Biochemist: Which surface of the target does this nanobody cover?

Structural biologist: The exposed side of several strands, with an adjoining helix and loop. The target is an acetolactate synthase 3 regulatory subunit domain protein from Chromatiales. All structures and outcomes here are model predictions, and experiments might show something different.

Biochemist: The target sequence is: MNHTLRMTIQKVEGAIIRLLGLIERRGFSVTGMNAHADEAAQRVEITVHVNSSGRSIETLAKQIEKLYDVHSVACLTAAEPRPVLKESVAC

The starting nanobody is: QVQLVESGGGLVQAGDSLRLSCAASGRTDSIPAMAWFRQAPGKEREFVAAIKLISGSTYYADSVRGRFTISKDNAKNTVNLRMNSLKSEDTAIYYCAARDVYGNPNYNSESSYKYWGQGTQVTVSS

Modelled complex:
């Protein structure tokens, strides 16, 4: 079953990895993500798409909300696409 | 895209209780928290209480702690404020507000709240 989590987290070293680590340790597969840093606010706006085998997304969202790097969590029943801005760099 | 409608305001005597309700509609699945603010005549709007919609964690201004209780309905689209031991100082227009997930996370700041109701009057006579 597929779900979308929208989150705002502190822009600090390790915050994204701690978030993703919790998601995977709880048995959800990350199938996509977008992150955008708000440099003025020192926050990261992050969207994570997850797949589960019948695990409760509400329980995961509660656990994420308890992470001290995480400011806000909302769980979306229908993902609203955010524009993905990618810079292509030739090496 | 989110609409908030307050109800339950009115005229009461000091010491009475009153229950305010706020119904949220529209795209409410991006709302991590809701709050009540109030504005007394001639004063700035002030924070009263907030609740996180996922965990149910609550926050209160010192002036109402122990007297007011914020709660959420099982439907999670309705937030209530039970106001006990009302005082004349509690007379104000009470506003329901909701945060966007990407907004300022400070629960007691007006700037954290993107959506606002029209307000409901609470008048406490002595």

Numbering runs sequentially along each chain, without an antibody scheme. Where do the loops sit?

Structural biologist: In CDR3, Val101 lies across the target's Arg6, Met7 and Ser72 to Ala74, with a backbone hydrogen bond to Thr8. CDR2 meets the helix around the target's Glu65, and CDR1 reaches its Leu76. Each round edits the baseline, the best nanobody so far.

Biochemist: Round one brings R27K and Y102N. What do those residues touch?

Structural biologist: Arg27 in CDR1 sits near a like charge, the target's Arg6. Tyr102 in CDR3 packs against the target's Glu45 and hydrogen-bonds to Thr47. The pair is expected to reduce affinity, and no reliable pose emerges. Lysine keeps the possible repulsion, while asparagine gives up the ring's packing surface.

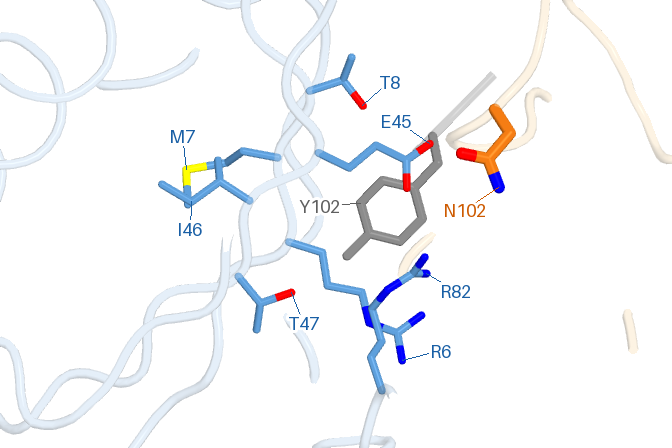
Y102N is overlaid on the baseline pose near the target's Glu45 and Thr47, with the old side chain gray, the new one orange and target residues blue. Here and below, any dashes link polar atoms that lie close in one sampled model; the discussion ignores those that don't recur across predictions.

Biochemist: What about D29Q with Y107R?

Structural biologist: Asp29 in CDR1 rests on the target's Leu76; Tyr107 in CDR3 has no steady partner. Affinity is expected to fall, and the placement becomes uncertain. Both edits make the nanobody more positive, which might suit this arginine-bearing surface poorly.

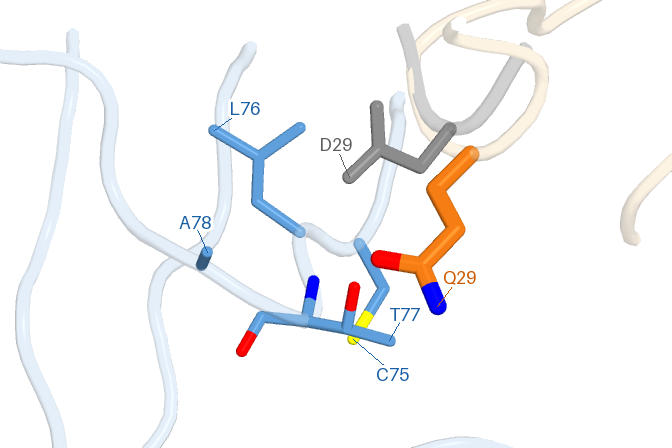
D29Q is overlaid on the baseline pose beside the target's Leu76 and Thr77.

Biochemist: And P32S, S55L and Y107R?

Structural biologist: Pro32 in CDR1 packs on the target's Ser72, Ser55 in CDR2 hydrogen-bonds to its Glu65 through backbone and side chain, and Tyr107 is free. These are expected to reduce affinity, with no dependable pose. Leucine removes a hydroxyl and serine loosens a loop, but I cannot apportion the loss.

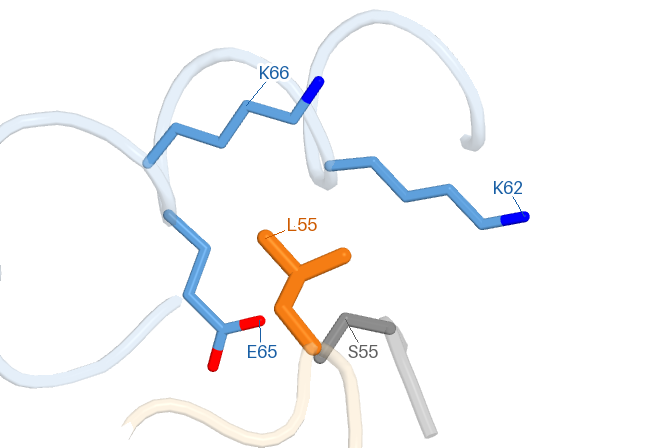
S55L is shown with the target's Lys62, Glu65 and Lys66.

Biochemist: Suppose D29Q comes with Y102F?

Structural biologist: Asp29 touches the target's Leu76, and Tyr102 its Glu45 and Thr47. Expected affinity is about unchanged, so the baseline stays. Gln29 hydrogen-bonds to the target's Thr77, and Phe102 packs on Arg6, Met7 and Glu45. The backbones of the nanobody's Val101 and Gly103 gain hydrogen bonds to the target's Ser72 and Arg43, respectively. These gains may simply offset the lost Thr47 bond.

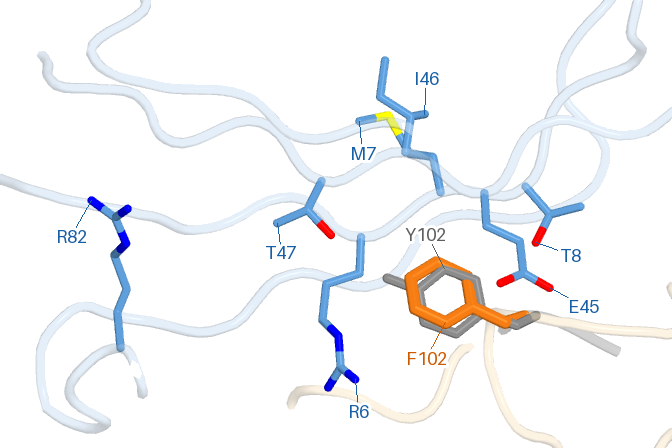
Y102F is shown among the target's Arg6, Met7, Glu45 and Thr47.

Biochemist: How do K52L and N104D fare?

Structural biologist: Lys52 in CDR2 grazes the target's Glu65, and Asn104 in CDR3 grazes its Arg43. Reduced affinity is expected, and the model cannot settle on a pose. Such faint contacts do not explain the loss.

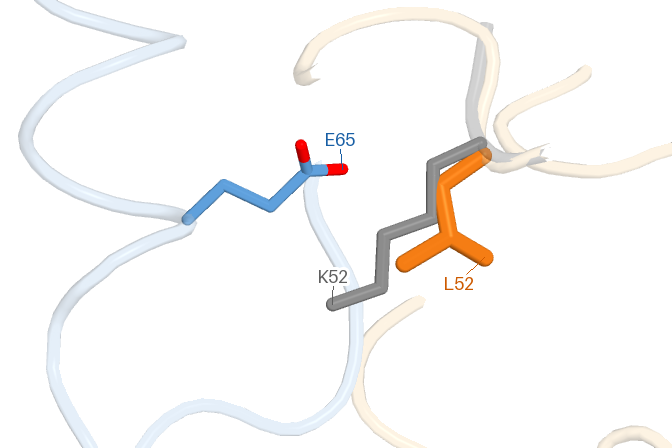
K52L is overlaid on the baseline pose near the target's Glu65.

Biochemist: Then Y102W with N104V?

Structural biologist: Tyr102 lies against the target's Glu45 and Thr47, with Asn104 just reaching Arg43. This pair is expected to lower affinity, leaving the docking unresolved. Tryptophan may be too bulky here, or branched valine may disturb the loop.

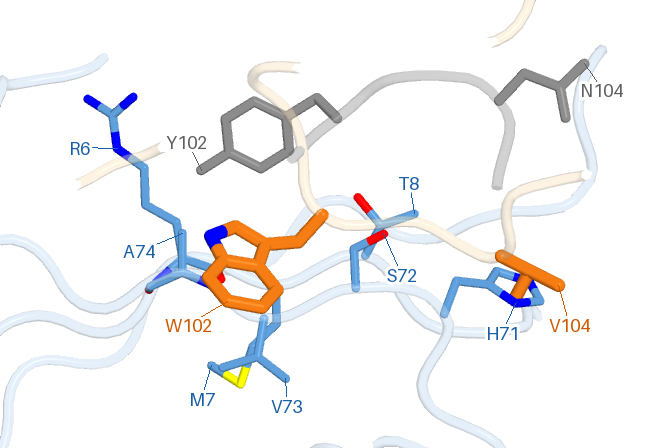
Y102W and N104V are overlaid on the baseline pose near the target's Arg6 to Thr8 and His71 to Ala74.

Biochemist: What of S57R and N104D?

Structural biologist: Ser57 in CDR2 makes no lasting contact, and Asn104 brushes the target's Arg43. Affinity is expected to drop, without a trustworthy pose. The contacts offer no clear cause, and the starting design remains the baseline.

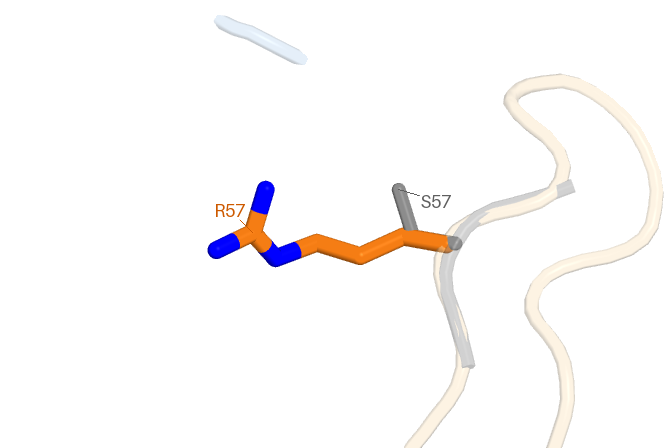
S57R is overlaid on the baseline pose, with no target residue close enough to draw.

Biochemist: And Y102F together with N104D?

Structural biologist: Tyr102 still meets the target's Glu45 and Thr47, and Asn104 skims Arg43. The combination is expected to enhance affinity and becomes the baseline. Phe102 packs on the target's Arg6, Met7 and Glu45, where the hydrocarbon portions of long side chains can support a ring. Asp104 hardly reaches Arg43, though their opposite charges may help. Neither edit is tested alone, so the credit belongs to the pair.

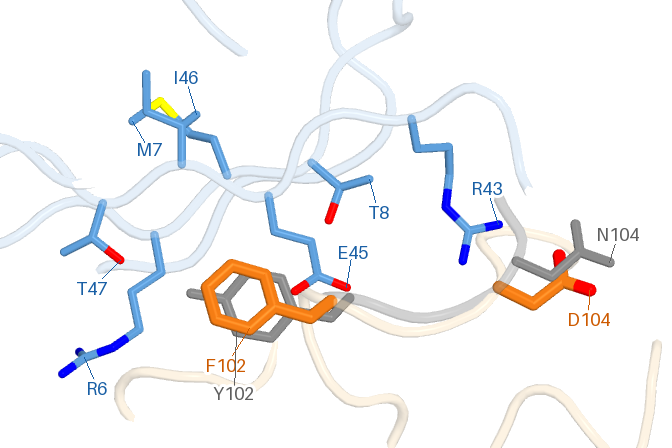
Y102F and N104D are shown with the target's Arg6, Met7, Arg43 and Glu45.

Biochemist: From there, what do L53V and G103S do?

Structural biologist: Leu53 in CDR2 has no steady contact, and Gly103 in CDR3 only skirts the target's Arg43. A large reduction in affinity is expected, with no credible pose. Glycine permits backbone angles that other residues resist, so CDR3 may need it for its shape.

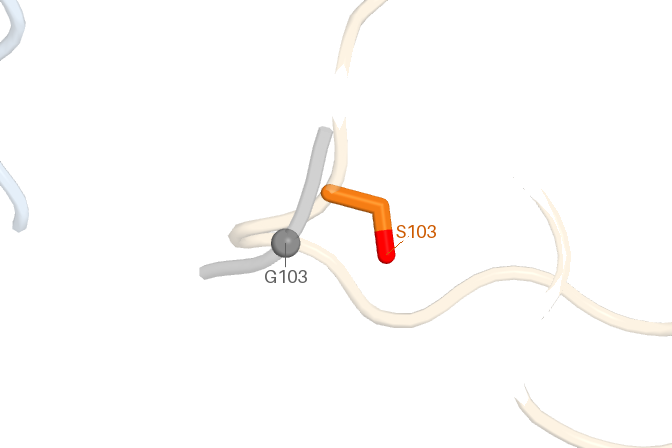
G103S is shown with no target residue near enough to draw.

Biochemist: How about S30K and F102L?

Structural biologist: Ser30 in CDR1 lightly touches the target's Arg6 and Ala74; Phe102 packs on Arg6, Met7 and Glu45. These edits are expected to reduce affinity sharply, and the pose becomes unreliable. Lysine puts positive charge near Arg6, while leucine keeps the hydrophobicity but loses the flat face. Either could matter.

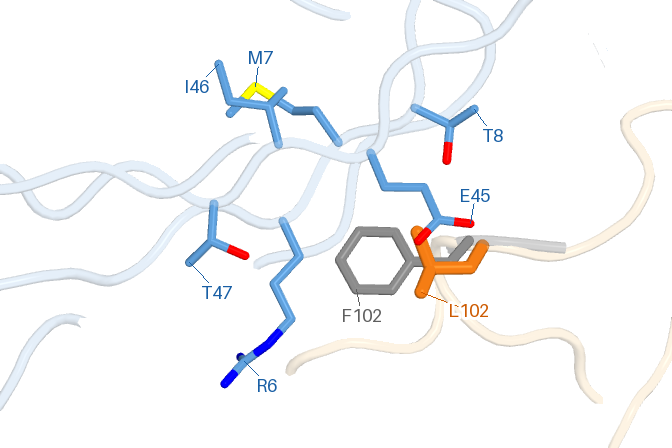
F102L is overlaid on the baseline pose near the target's Arg6, Met7 and Glu45.

Biochemist: What happens with D29Q and F102Y?

Structural biologist: In this baseline, Asp29 forms a salt bridge with the target's Arg6 besides touching Leu76, and Phe102 lies on Arg6, Met7 and Glu45. Expected affinity falls steeply, and no firm placement is found. Glutamine cannot keep the salt bridge. It was tolerated alongside Phe102 earlier, however, so the returning hydroxyl may contribute too.

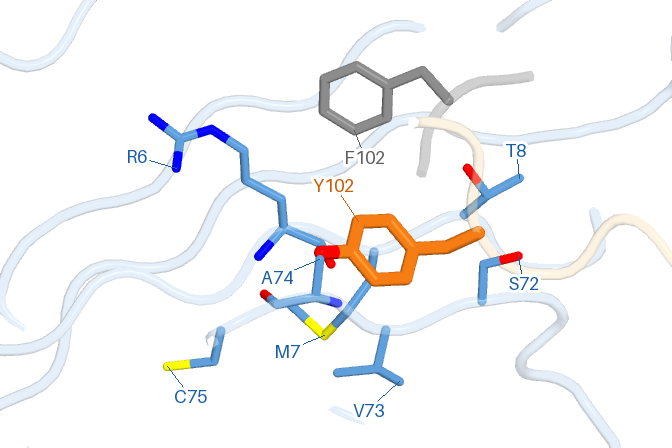
F102Y is overlaid on the baseline pose near the target's Arg6, Met7 and Ser72 to Cys75.

Biochemist: Take I31L, F102H and G103Y.

Structural biologist: Ile31 in CDR1 grazes the target's Ala74, Phe102 covers Arg6, Met7 and Glu45, and Gly103 skims Arg43. The trio is expected to cut affinity greatly, with the docking left in doubt. A smaller, more polar ring beside a bulky replacement for glycine could disrupt the CDR3 tip.

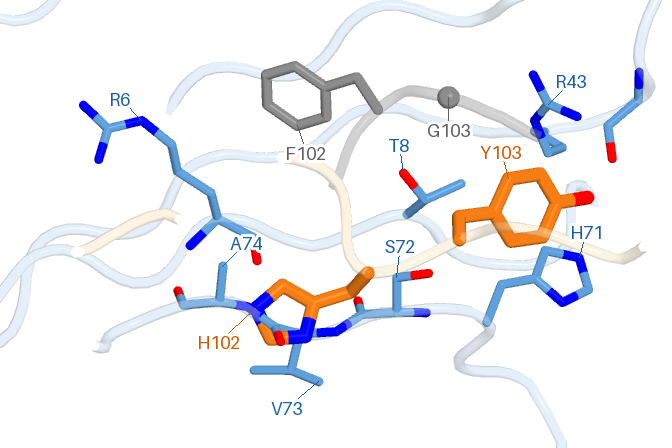
F102H and G103Y are overlaid on the baseline pose near the target's Arg6, Thr8, Arg43 and Ser72.

Biochemist: And D29E, I54P and F102Y?

Structural biologist: Asp29 meets the target's Arg6 and Leu76, Ile54 in CDR2 packs on Ala61, Lys62 and Val73, and Phe102 sits on Arg6, Met7 and Glu45. Much lower affinity is expected, with no convincing pose. Glutamate keeps the charge but changes its reach, and proline may bend CDR2 away from its hydrophobic patch. Tyr102 has also fared poorly whenever it accompanies Asp104.

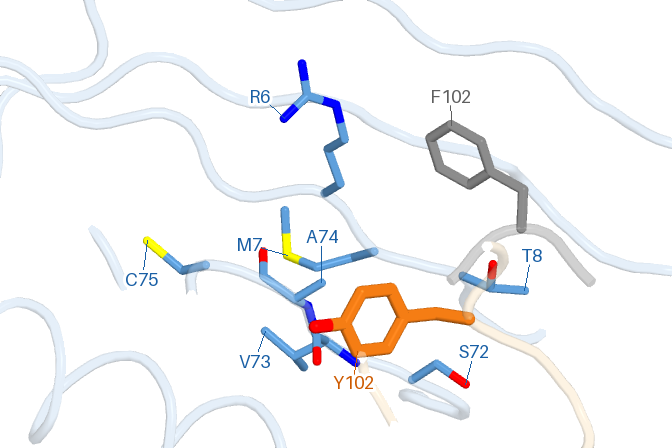
F102Y is overlaid on the baseline pose beside the target's Arg6 to Thr8 and Ser72 to Cys75.

Biochemist: What about P32F, I54W and D104Q?

Structural biologist: Pro32 rests on the target's Ser72, Ile54 on Ala61, Lys62 and Val73, and Asp104 is just within reach of Arg43. Together they are expected to reduce affinity severely, and the model gives no secure pose. Large rings may crowd places that smaller side chains already fill.

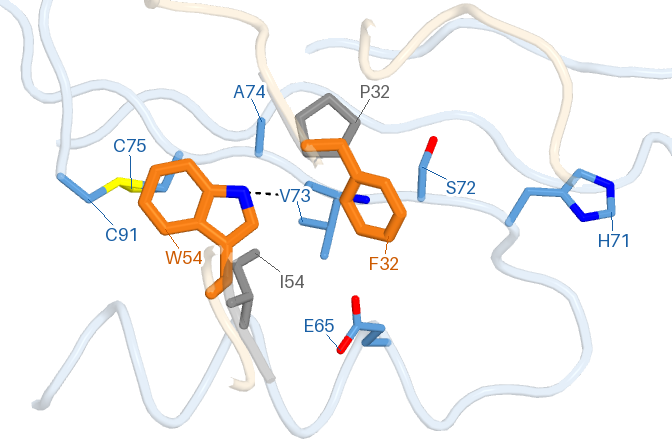
I54W and P32F are shown with the target's Glu65 and His71 to Cys75.

Biochemist: Consider I54Y, S55K and P105Y.

Structural biologist: Ile54 occupies that same patch, Ser55 hydrogen-bonds to the target's Glu65, and Pro105 in CDR3 packs on its His71. Affinity is expected to decline heavily, and the arrangement is uncertain. The tyrosines may be too large, and Lys55 would approach the target's Lys62 and Lys66 as well as Glu65.

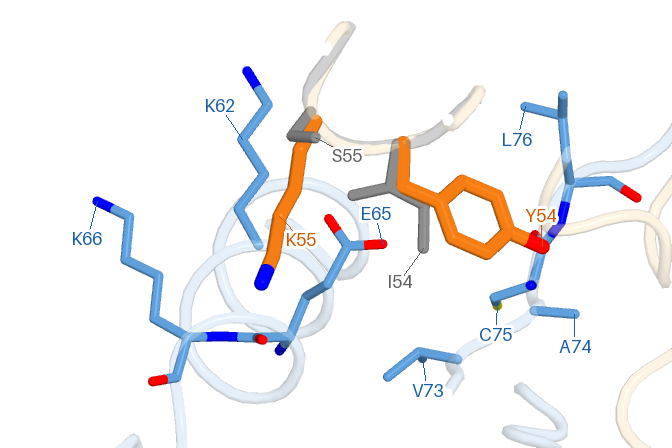
I54Y and S55K are overlaid on the baseline pose near the target's Lys62, Glu65, Lys66 and Val73.

Biochemist: How does P32S do with Y107R?

Structural biologist: Pro32 packs on the target's Ser72, while Tyr107 has no regular partner. Enhanced affinity is expected, and both edits enter the baseline. Ser32 only brushes the target's Ser72, Val73 and Ala74, Arg107 holds no steady contact, and the nanobody's Arg99 loses its hydrogen bond to Ser72. The contacts do not explain the gain. Both edits appeared in round three, so their effect seems to depend on the surrounding residues.

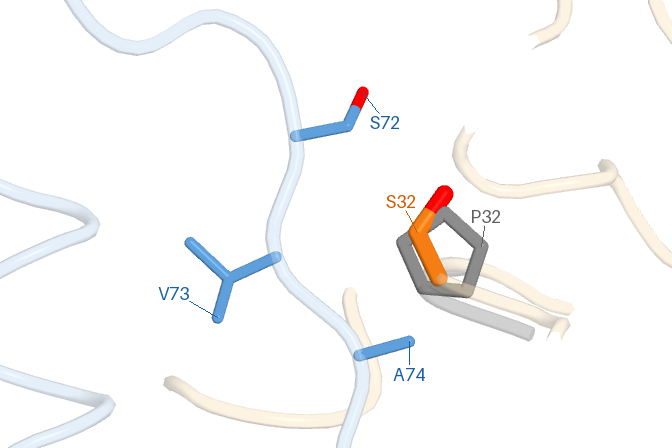
P32S is shown beside the target's Ser72, Val73 and Ala74.

Biochemist: Now S30W, I31L and F102R?

Structural biologist: Ser30 grazes the target's Arg6 and Ala74, Ile31 grazes Ala74, and Phe102 here packs on Met7 and Glu45. The set is expected to reduce affinity substantially. Trp30 packs on the target's Arg6, and Leu31 still only skims Ala74. Arg102 keeps Glu45 and makes a backbone hydrogen bond to Arg43, but leaves Met7. CDR2 shifts too: Ile54 trades the target's Lys62 and Glu65 for Ala74 and Cys75, while Ser55 gains Lys62 but loses its backbone bond to Glu65. The new contacts apparently cannot repay those losses.

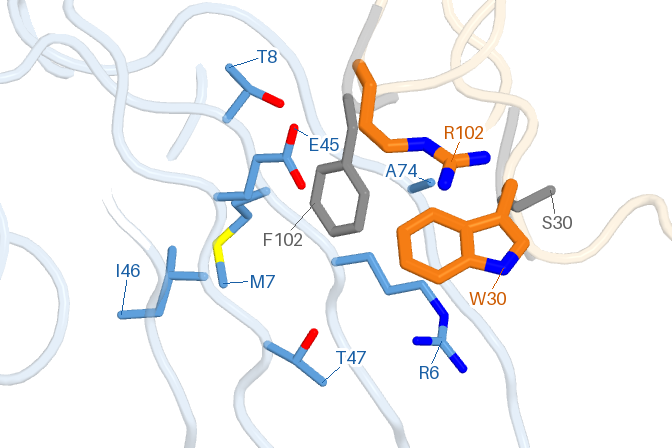
F102R and S30W are shown with the target's Arg6, Met7, Glu45 and Ala74.

Biochemist: And S30T, K52L and S55L?

Structural biologist: Ser30 lightly meets the target's Arg6 and Ala74, Lys52 skims Glu65, and Ser55 hydrogen-bonds to Glu65 through backbone and side chain. These are expected to enhance affinity, and all are carried forward. Thr30 and Leu52 keep the same faint contacts. Leu55 retains the backbone bond and packs on the target's Lys62, Glu65 and Lys66, although Ile54 loses its packing on Glu65. Leucine plausibly suits the hydrocarbon stems of those charged residues. Still, both leucine edits accompanied losses in earlier backgrounds, and neither is isolated here.

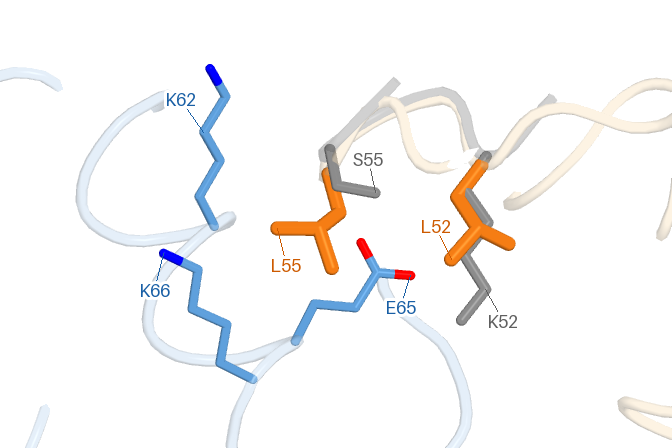
S55L and K52L are shown against the target's Lys62, Glu65 and Lys66.

Biochemist: What do I31T and R99Q do?

Structural biologist: Ile31 grazes the target's Val73 and Ala74, and Arg99 in CDR3 hydrogen-bonds to its Ser72 again in this baseline. The pair is expected to enhance affinity greatly and is kept. Thr31 touches the same residues lightly, and Gln99 has no steady contact. The gains lie elsewhere: Phe102 regains the target's Arg6, Pro105 packs on Arg43, and Arg107 hydrogen-bonds to the backbone of His71. Smaller side chains and one less positive charge may let CDR3 settle more closely.

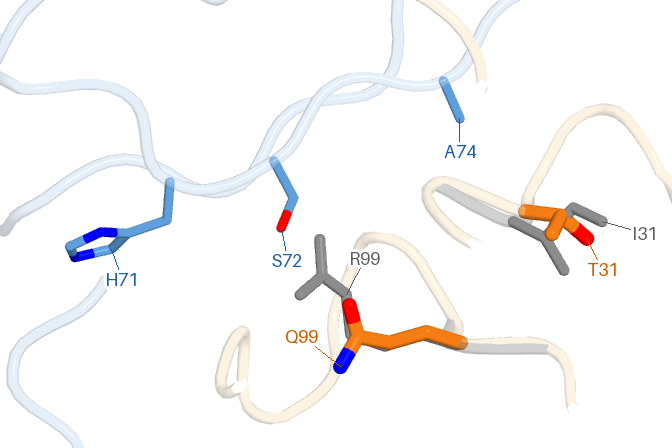
I31T and R99Q are shown near the target's His71, Ser72 and Ala74.

Biochemist: Which design comes out best overall?

Structural biologist: That one, carrying S30T, I31T, P32S, K52L, S55L, R99Q, Y102F, N104D and Y107R. Its interface is confidently modelled, and its expected affinity is far above the start's. The sequence is: QVQLVESGGGLVQAGDSLRLSCAASGRTDTTSAMAWFRQAPGKEREFVAAILLILGSTYYADSVRGRFTISKDNAKNTVNLRMNSLKSEDTAIYYCAAQDVFGDPNRNSESSYKYWGQGTQVTVSS

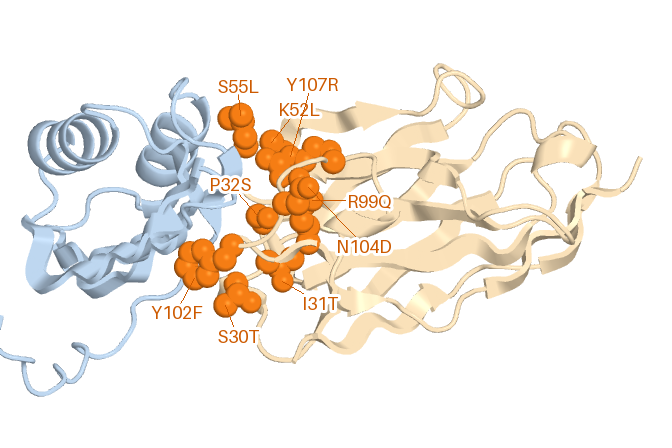
The whole final complex shows the target in pale blue and the nanobody in pale orange, with side chains that differ from the start as orange spheres.

Biochemist: So what does this target want from a binder?

Structural biologist: The predictions favor hydrophobic side chains of moderate size, edged by polar contacts. On the strands, Val101 spans the target's Arg6, Met7 and Ser72 to Ala74 and bonds to Thr8 through its backbone, while Phe102 lays a plain aromatic ring on Arg6, Met7 and Glu45. At the helix, Ile54 fits the target's Ala61, Lys62 and nearby Val73, and Leu55 covers Lys62, Glu65 and Lys66.

Around these, they favor acidic Asp29 against the target's Arg6 and Leu76, compact Pro105 against Arg43 and His71, and Arg107 donating hydrogen bonds to His71 and Ser72. Small polar residues suit nanobody positions 30 to 32.

They disfavor replacing Phe102 or Gly103, putting large rings at positions 32, 54 or 105, putting proline at 54, and adding positive charge near the target's Arg6. Since every edit came with others, these preferences are inferences from combinations.